A leucine on one strand of the target lies within reach of both chains of an antibody Fv, in a site where strands meet a helix. The target is a DUF3617 family protein from Erythrobacteraceae, possibly a single domain of it. All interfaces here are modelled, and all effects on binding are predicted rather than measured.

Target: MLAALLTLIAAQFDPGAPLTGQFDGTCLYPETLRERAEGDNLVTCNRVTVDDKGIVFASRSWGVRMRFSGTFEGDRMTVTSIAGRNGEQVEARGTCQIYYANEEVSTIACTAIAHGRAHLANFVVSRL

Starting design: VH: EVTLKESGPALVKPTQTLTLTCTFSGFSLSDDVVAVGWIRQPPGKALEWLANILTERFKLYNPSLKNRLTISKDTSKNQVVLTMTNMDPVDTATYYCARIEGFQLAVWGQGTMVTVSS VL: DIQMTQSPSSLSASVGDRVTITCLASEDIGNHFAWYQQKPGKAPKLLIYAASKLQSGVPSRFSGSGSGTDYTLTISSLQPEDFATYYCQQNIFFLVTFGGGTKVEIK

Here is the predicted structure of the unmutated complex.
Amino acid sequence: MLAALLTLIAAQFDPGAPLTGQFDGTCLYPETLRERAEGDNLVTCNRVTVDDKGIVFASRSWGVRMRFSGTFEGDRMTVTSIAGRNGEQVEARGTCQIYYANEEVSTIACTAIAHGRAHLANFVVSRL
Amino acid sequence: EVTLKESGPALVKPTQTLTLTCTFSGFSLSDDVVAVGWIRQPPGKALEWLANILTERFKLYNPSLKNRLTISKDTSKNQVVLTMTNMDPVDTATYYCARIEGFQLAVWGQGTMVTVSS
Amino acid sequence: DIQMTQSPSSLSASVGDRVTITCLASEDIGNHFAWYQQKPGKAPKLLIYAASKLQSGVPSRFSGSGSGTDYTLTISSLQPEDFATYYCQQNIFFLVTFGGGTKVEIK
């Protein structure tokens, strides 16, 4: 059974409560975006954790790659800070959006700008 | 409240370069958080996306037009600028700028009509 | 590149009718999808984002559905002010493609 299915059943459908859970999958980007982006623009990941204060994009092998922190309103989070691998929070502005297919989380996408640099994350949940 | 206004020439001759400016009110580009897109619409035809700018180091262009387009931010003037080279009569269109909120073109300017003819 | 095929290109309907407009993406876009309304002489207006979420201020007679490659805009009871052209749009990863538009004319 996919971890996404186990972690989503109750919380994801309450419009007044934040989603919480852990999801396995892959950060994926179309070829055109990869051609334009520099190495630190695109977050690499294979796991995402969501709680009431943020969305953490991680590698199971390398740990946290980027945390986006902010305030949820339903399935959208207004980003106010980010933290990379070293854990230091820096002020940022941006948005994360949780997407659903068949009432299950299908994609979690974030963008934030900090110190003039864009940070993009697009996580696609793995299905079996 | 954020509003956007496009400005530029109403008439451009073929082969000339078009420069369009999107001016923001109610928000400052110096915060470097505002993502902006440009879209055009030939008379009676569908919307066509041209370019997005997230930061000066992260810009996306319509692949069919990328060799003709340059997008930039001018934070001192609170403006985003689009330049399109080698204009042709088929480029006659209304040009819109729009603010990207989240991932959507949520706030649009009123548009500016650009006619390309001799 | 992701192509968006919108149908029908135009339709005529009466006030009170249920109207549906369909948009097909050339590949799975994971609900990175929006609907816009454009009235004559005006800029487009965002109606629905993330495939099914109603933008603030949009009447509840508008709804969006679908997933993967197939998306639908529904107007449950057409009103005279709904005379407009409707555009679908994918925006996966900030790359933007619009559909060809559907002109809704009221009889």

Numbering runs sequentially along each chain, making that leucine target L120. Each step modifies the running best, initially the starting design.

## Step 1: Two phenylalanines

Heavy-chain F58->H/F103->Q comes out far behind in the prediction. In CDR-H2, F58 packs between target L33, A37 and N41 on one side and A118 and L120 on the other. In CDR-H3, F103 covers target Q97, A109, C110 and T111. The variant cannot be placed reliably. Making both patches more polar is a plausible cause, but this step cannot apportion the cost.

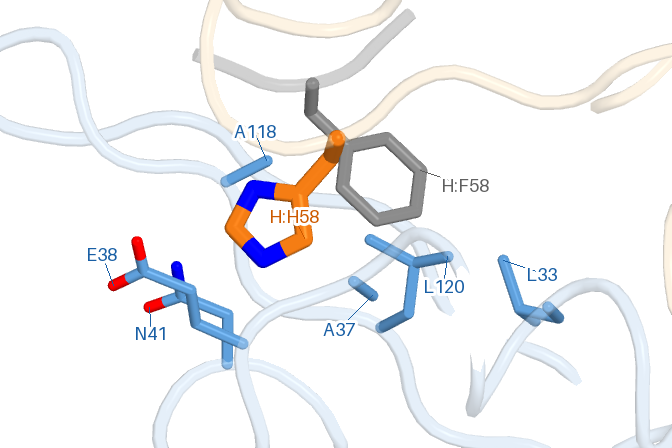
Heavy-chain F58->H, with the old side chain gray, the new one orange, and target residues including L33, A118 and L120 blue. Only one of the repeated predictions is pictured each time, with dashes for its possible hydrogen bonds; only those that persist from model to model count as bonds in the text.

## Step 2: Aspartate in CDR-H2

With heavy-chain L54->D, predicted affinity is much lower. The leucine rests against target A118 and L120, whereas the aspartate variant yields no dependable complex. Burying a carboxylate there probably strips away its water without offering a polar partner.

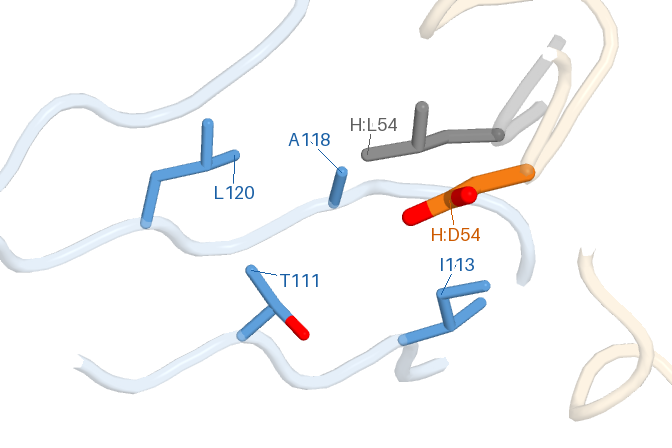
Heavy-chain L54->D beside target T111, I113, A118 and L120.

## Step 3: Leucine and histidine

Heavy-chain F58->L/light-chain L95->H is predicted to diminish binding sharply. Of the phenylalanine's target partners, leucine keeps only A118. In CDR-L3, H95 retains the packing against target P30 and T32 and adds a hydrogen bond to T32, while light-chain F93 loses target N122. Reduced packing may outweigh the new bond, though either substitution could contribute.

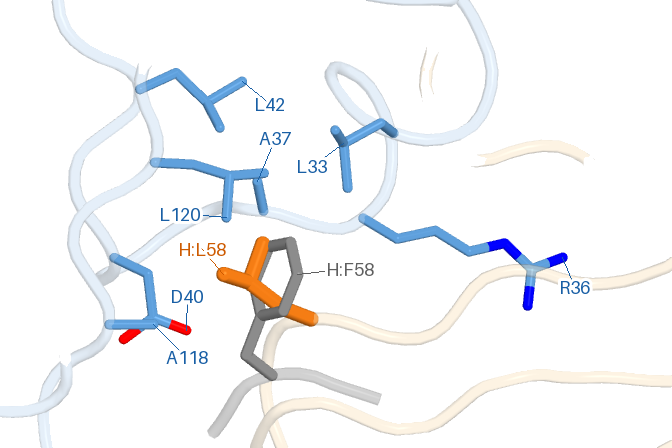
Heavy-chain F58->L among target L33, A37, A118 and L120.

## Step 4: Serine at position 58

The heavy-chain F58->S variant is less likely to bind, by the model. Serine hydrogen-bonds to target D40, and heavy-chain K66 gains a salt bridge to target E35. These polar contacts apparently cannot replace a ring spanning helix and strand.

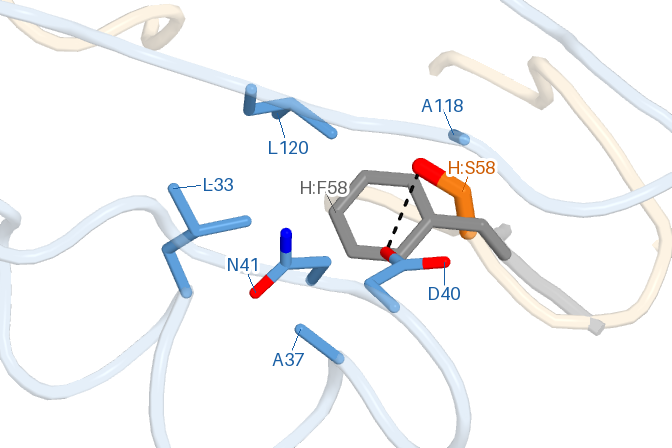
Heavy-chain F58->S with target L33, D40, A118 and L120.

## Step 5: CDR-H1 and CDR-L3

Predicted affinity is far lower for heavy-chain D32->S/light-chain F93->N. D32 has no stable target contact, but F93 lies against target L28, Y29, P30, L33 and N122. No reliable pose emerges for the variant. Losing the large nonpolar side chain is the likelier cause, although neither substitution is tested alone.

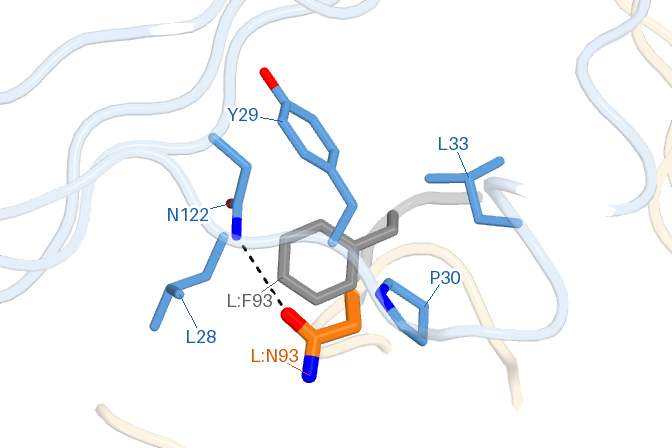
Light-chain F93->N near target L28, Y29, P30, L33 and N122.

## Step 6: Alanine at position 58

Heavy-chain F58->A comes out behind in the prediction. Its methyl group only grazes target A118 and L120. Heavy-chain K66 picks up target T32 and E35, and light-chain F94 reaches target Y29, but these additions seem insufficient to offset the missing ring.

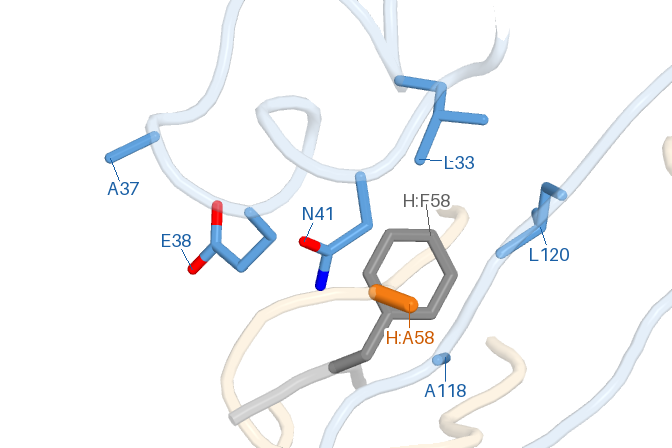
Heavy-chain F58->A with target L33, A37, A118 and L120.

## Step 7: Glutamine and histidine

Together, heavy-chain D31->Q/light-chain L95->H are predicted to diminish binding. The faint contact between D31 and target R93 disappears. H95 merely brushes target T32, where leucine packs against both P30 and T32. The hydrogen bond of step 3 does not recur, suggesting that histidine is an unreliable partner here, though its own effect is not isolated.

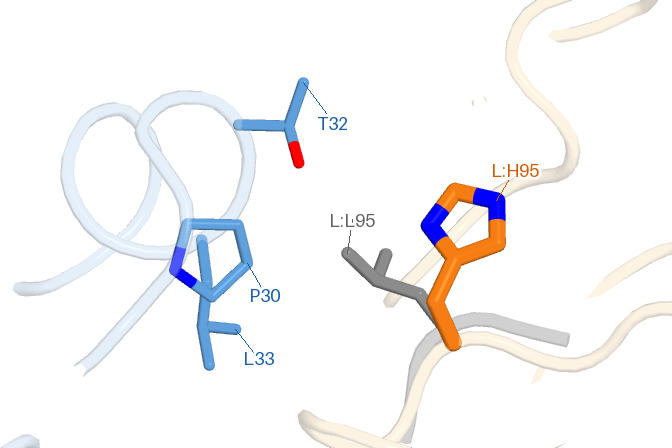
Light-chain L95->H beside target P30, T32 and L33.

## Step 8: Histidine at position 58

Alone, heavy-chain F58->H makes the design much less likely to bind, by the model. The phenylalanine's broad packing gives way to a complex with no trustworthy pose, so a smaller, polar ring appears a poor match. This substitution suffices for a loss like that in step 1, leaving the cost of heavy-chain F103->Q unknown.

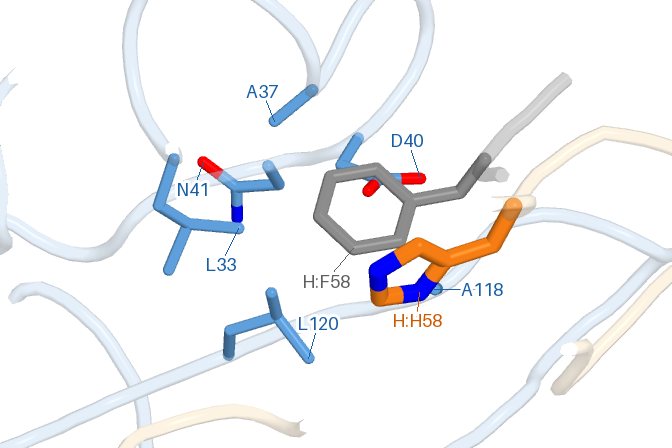
Heavy-chain F58->H among target L33, D40, N41, A118 and L120.

## Step 9: Tyrosine at position 58

For heavy-chain F58->Y, predicted affinity is lower. Tyrosine meets the same target residues as phenylalanine, so the contacts do not explain the result. Its hydroxyl may be awkward to accommodate. The starting design remains the running best.

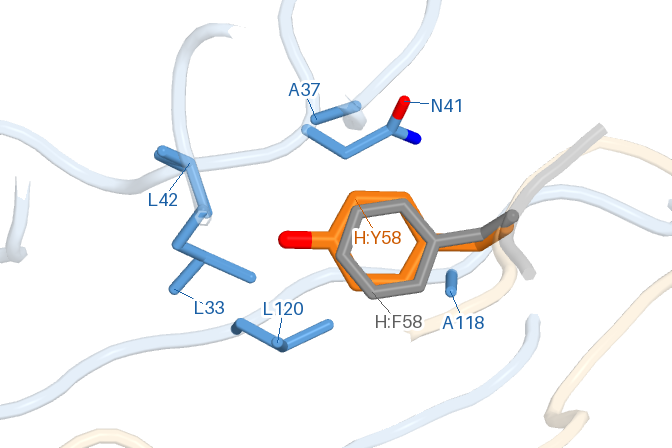
Heavy-chain F58->Y with target L33, A37, N41, A118 and L120.

## Step 10: A glycine in CDR-L1

Light-chain G30->H is predicted to boost binding and is carried forward. Glycine only skims target Y99, S106 and T107, whereas histidine packs against T107. The added side chain probably covers strand surface that glycine leaves open.

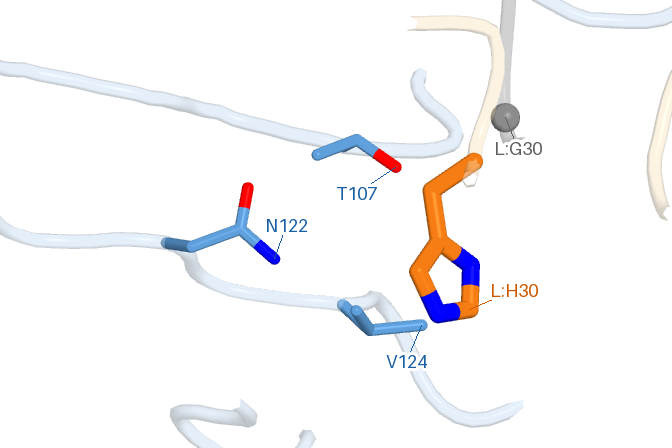
Light-chain G30->H near target T107, N122 and V124.

## Step 11: Methionine in CDR-L3

Light-chain F93->M comes out ahead in the prediction and joins the running best. In the design from step 10, F93 makes only glancing contact with target Y29, L33 and N122. Methionine packs against these and reaches L120 and A121, although heavy-chain F103 loses target T95. A flexible nonpolar chain may fit here better than a rigid ring, while keeping the hydrophobic character that asparagine lacks.

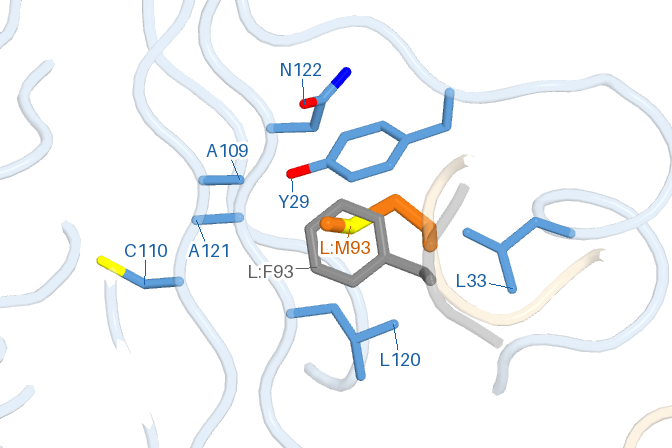
Light-chain F93->M among target Y29, L33, L120, A121 and N122.

## Step 12: A valine in CDR-H1

Heavy-chain V36->A leaves predicted affinity about the same and is not kept. Neither side chain steadily touches the target. New packing elsewhere, of heavy-chain V33 with target I113 and of light-chain N31 and L95 with target Y99 and L33, brings no clear benefit.

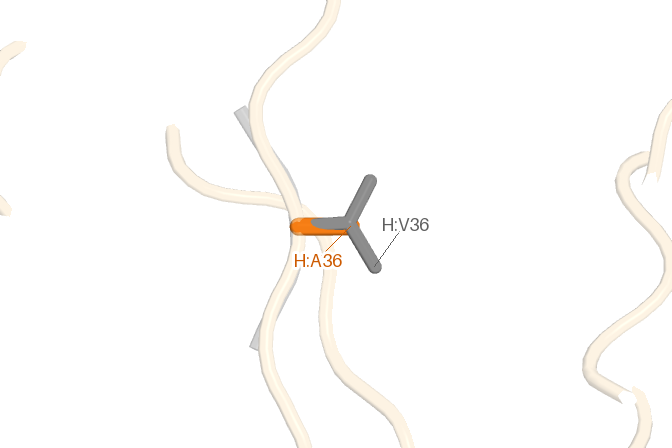
Heavy-chain V36->A, with no target residue close enough to draw.

## Step 13: Isoleucine and glutamate

With heavy-chain A35->I/Q104->E, predicted affinity is higher, and both substitutions enter the running best. In CDR-H1, isoleucine reaches target I113, where alanine has no steady partner. In CDR-H3, glutamate turns a hydrogen bond with target R76 into a salt bridge.

Heavy-chain V33, L54 and F103 also gain packing against target I113, A118 and T95, respectively. Meanwhile, heavy-chain F58 loses target L33, and light-chain H32 loses its hydrogen bond to target N122. Added hydrophobic contact and charge pairing are both plausible benefits, but their shares cannot be separated.

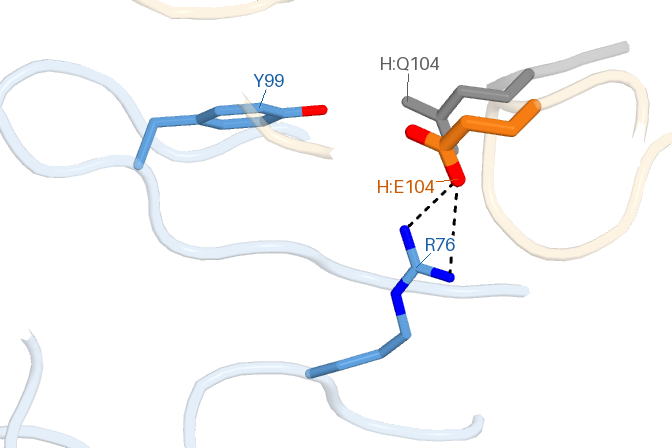
Heavy-chain Q104->E beside target R76 and Y99.

## Step 14: Lysine in CDR-H2

Heavy-chain L60->K is predicted to diminish binding and is set aside. Leucine lies against L33 and R36 on the target helix. Lysine keeps L33, hydrogen-bonds to the T32 backbone and forms a salt bridge with E38, but no longer packs against R36. Light-chain contacts shift too: among other changes, H30 and H32 lose hydrogen bonds to target S106 and T107, while H32 gains one to Y99. These shifts, or the cost of partly burying a charge, may outweigh the salt bridge.

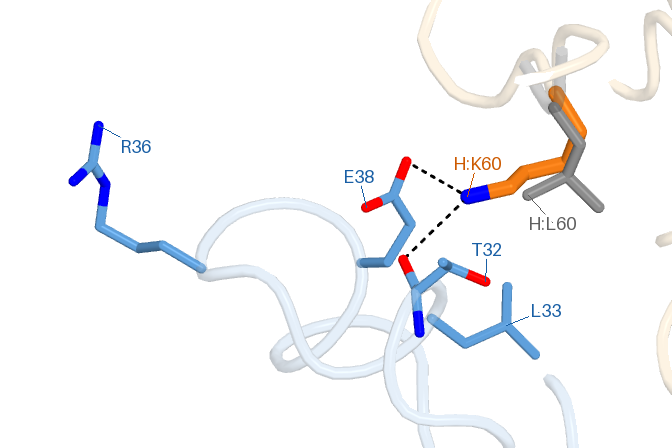
Heavy-chain L60->K with target T32, L33, R36 and E38.

## Step 15: A framework tyrosine

Light-chain Y49->N comes out roughly level in the prediction, so the running best keeps tyrosine. The ring packs against target R76, while asparagine only lightly meets R76 and Q97. That packing appears to contribute little in this design.

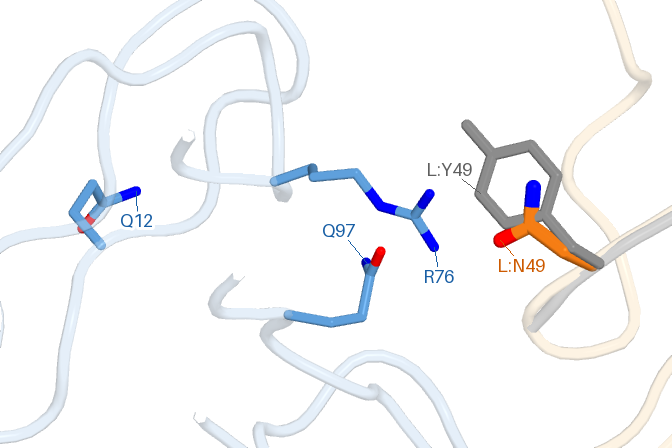
Light-chain Y49->N near target Q12, R76 and Q97.

## What the target wants

The overall best carries heavy-chain A35->I/Q104->E and light-chain G30->H/F93->M, and its predicted affinity is much higher than that of the starting design.

Final design: VH: EVTLKESGPALVKPTQTLTLTCTFSGFSLSDDVVIVGWIRQPPGKALEWLANILTERFKLYNPSLKNRLTISKDTSKNQVVLTMTNMDPVDTATYYCARIEGFELAVWGQGTMVTVSS VL: DIQMTQSPSSLSASVGDRVTITCLASEDIHNHFAWYQQKPGKAPKLLIYAASKLQSGVPSRFSGSGSGTDYTLTISSLQPEDFATYYCQQNIMFLVTFGGGTKVEIK

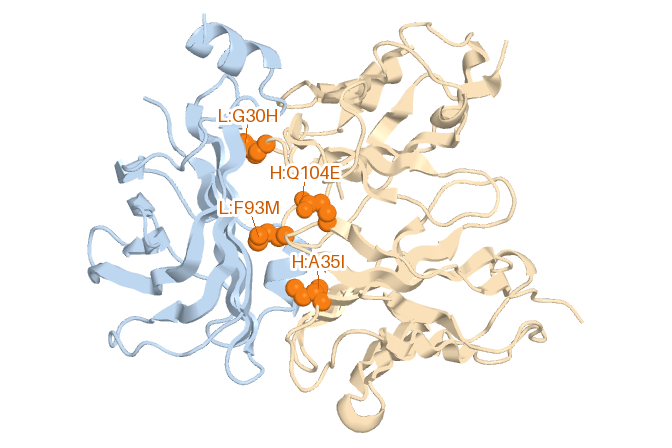
The final complex, with the target pale blue, the binder pale orange and side chains that differ from the start as orange spheres.

The predictions favor a nonpolar center over target A118 and L120, supplied by heavy-chain L54 and F58, with phenylalanine preferred to every replacement tried. Beside it, they favor flexible methionine at light-chain 93 and leucine against the helix at heavy-chain 60. Heavy-chain F103 and light-chain L95 extend the packing, though neither is tested alone.

Around this center, the predictions favor histidine at light-chain 30 against target T107, and the combination of hydrophobic heavy-chain I35 near target I113 with acidic heavy-chain E104 opposite target R76. They disfavor aspartate at heavy-chain 54, smaller or more polar side chains at heavy-chain 58, and lysine at heavy-chain 60, even where new hydrogen bonds or salt bridges replace the lost packing.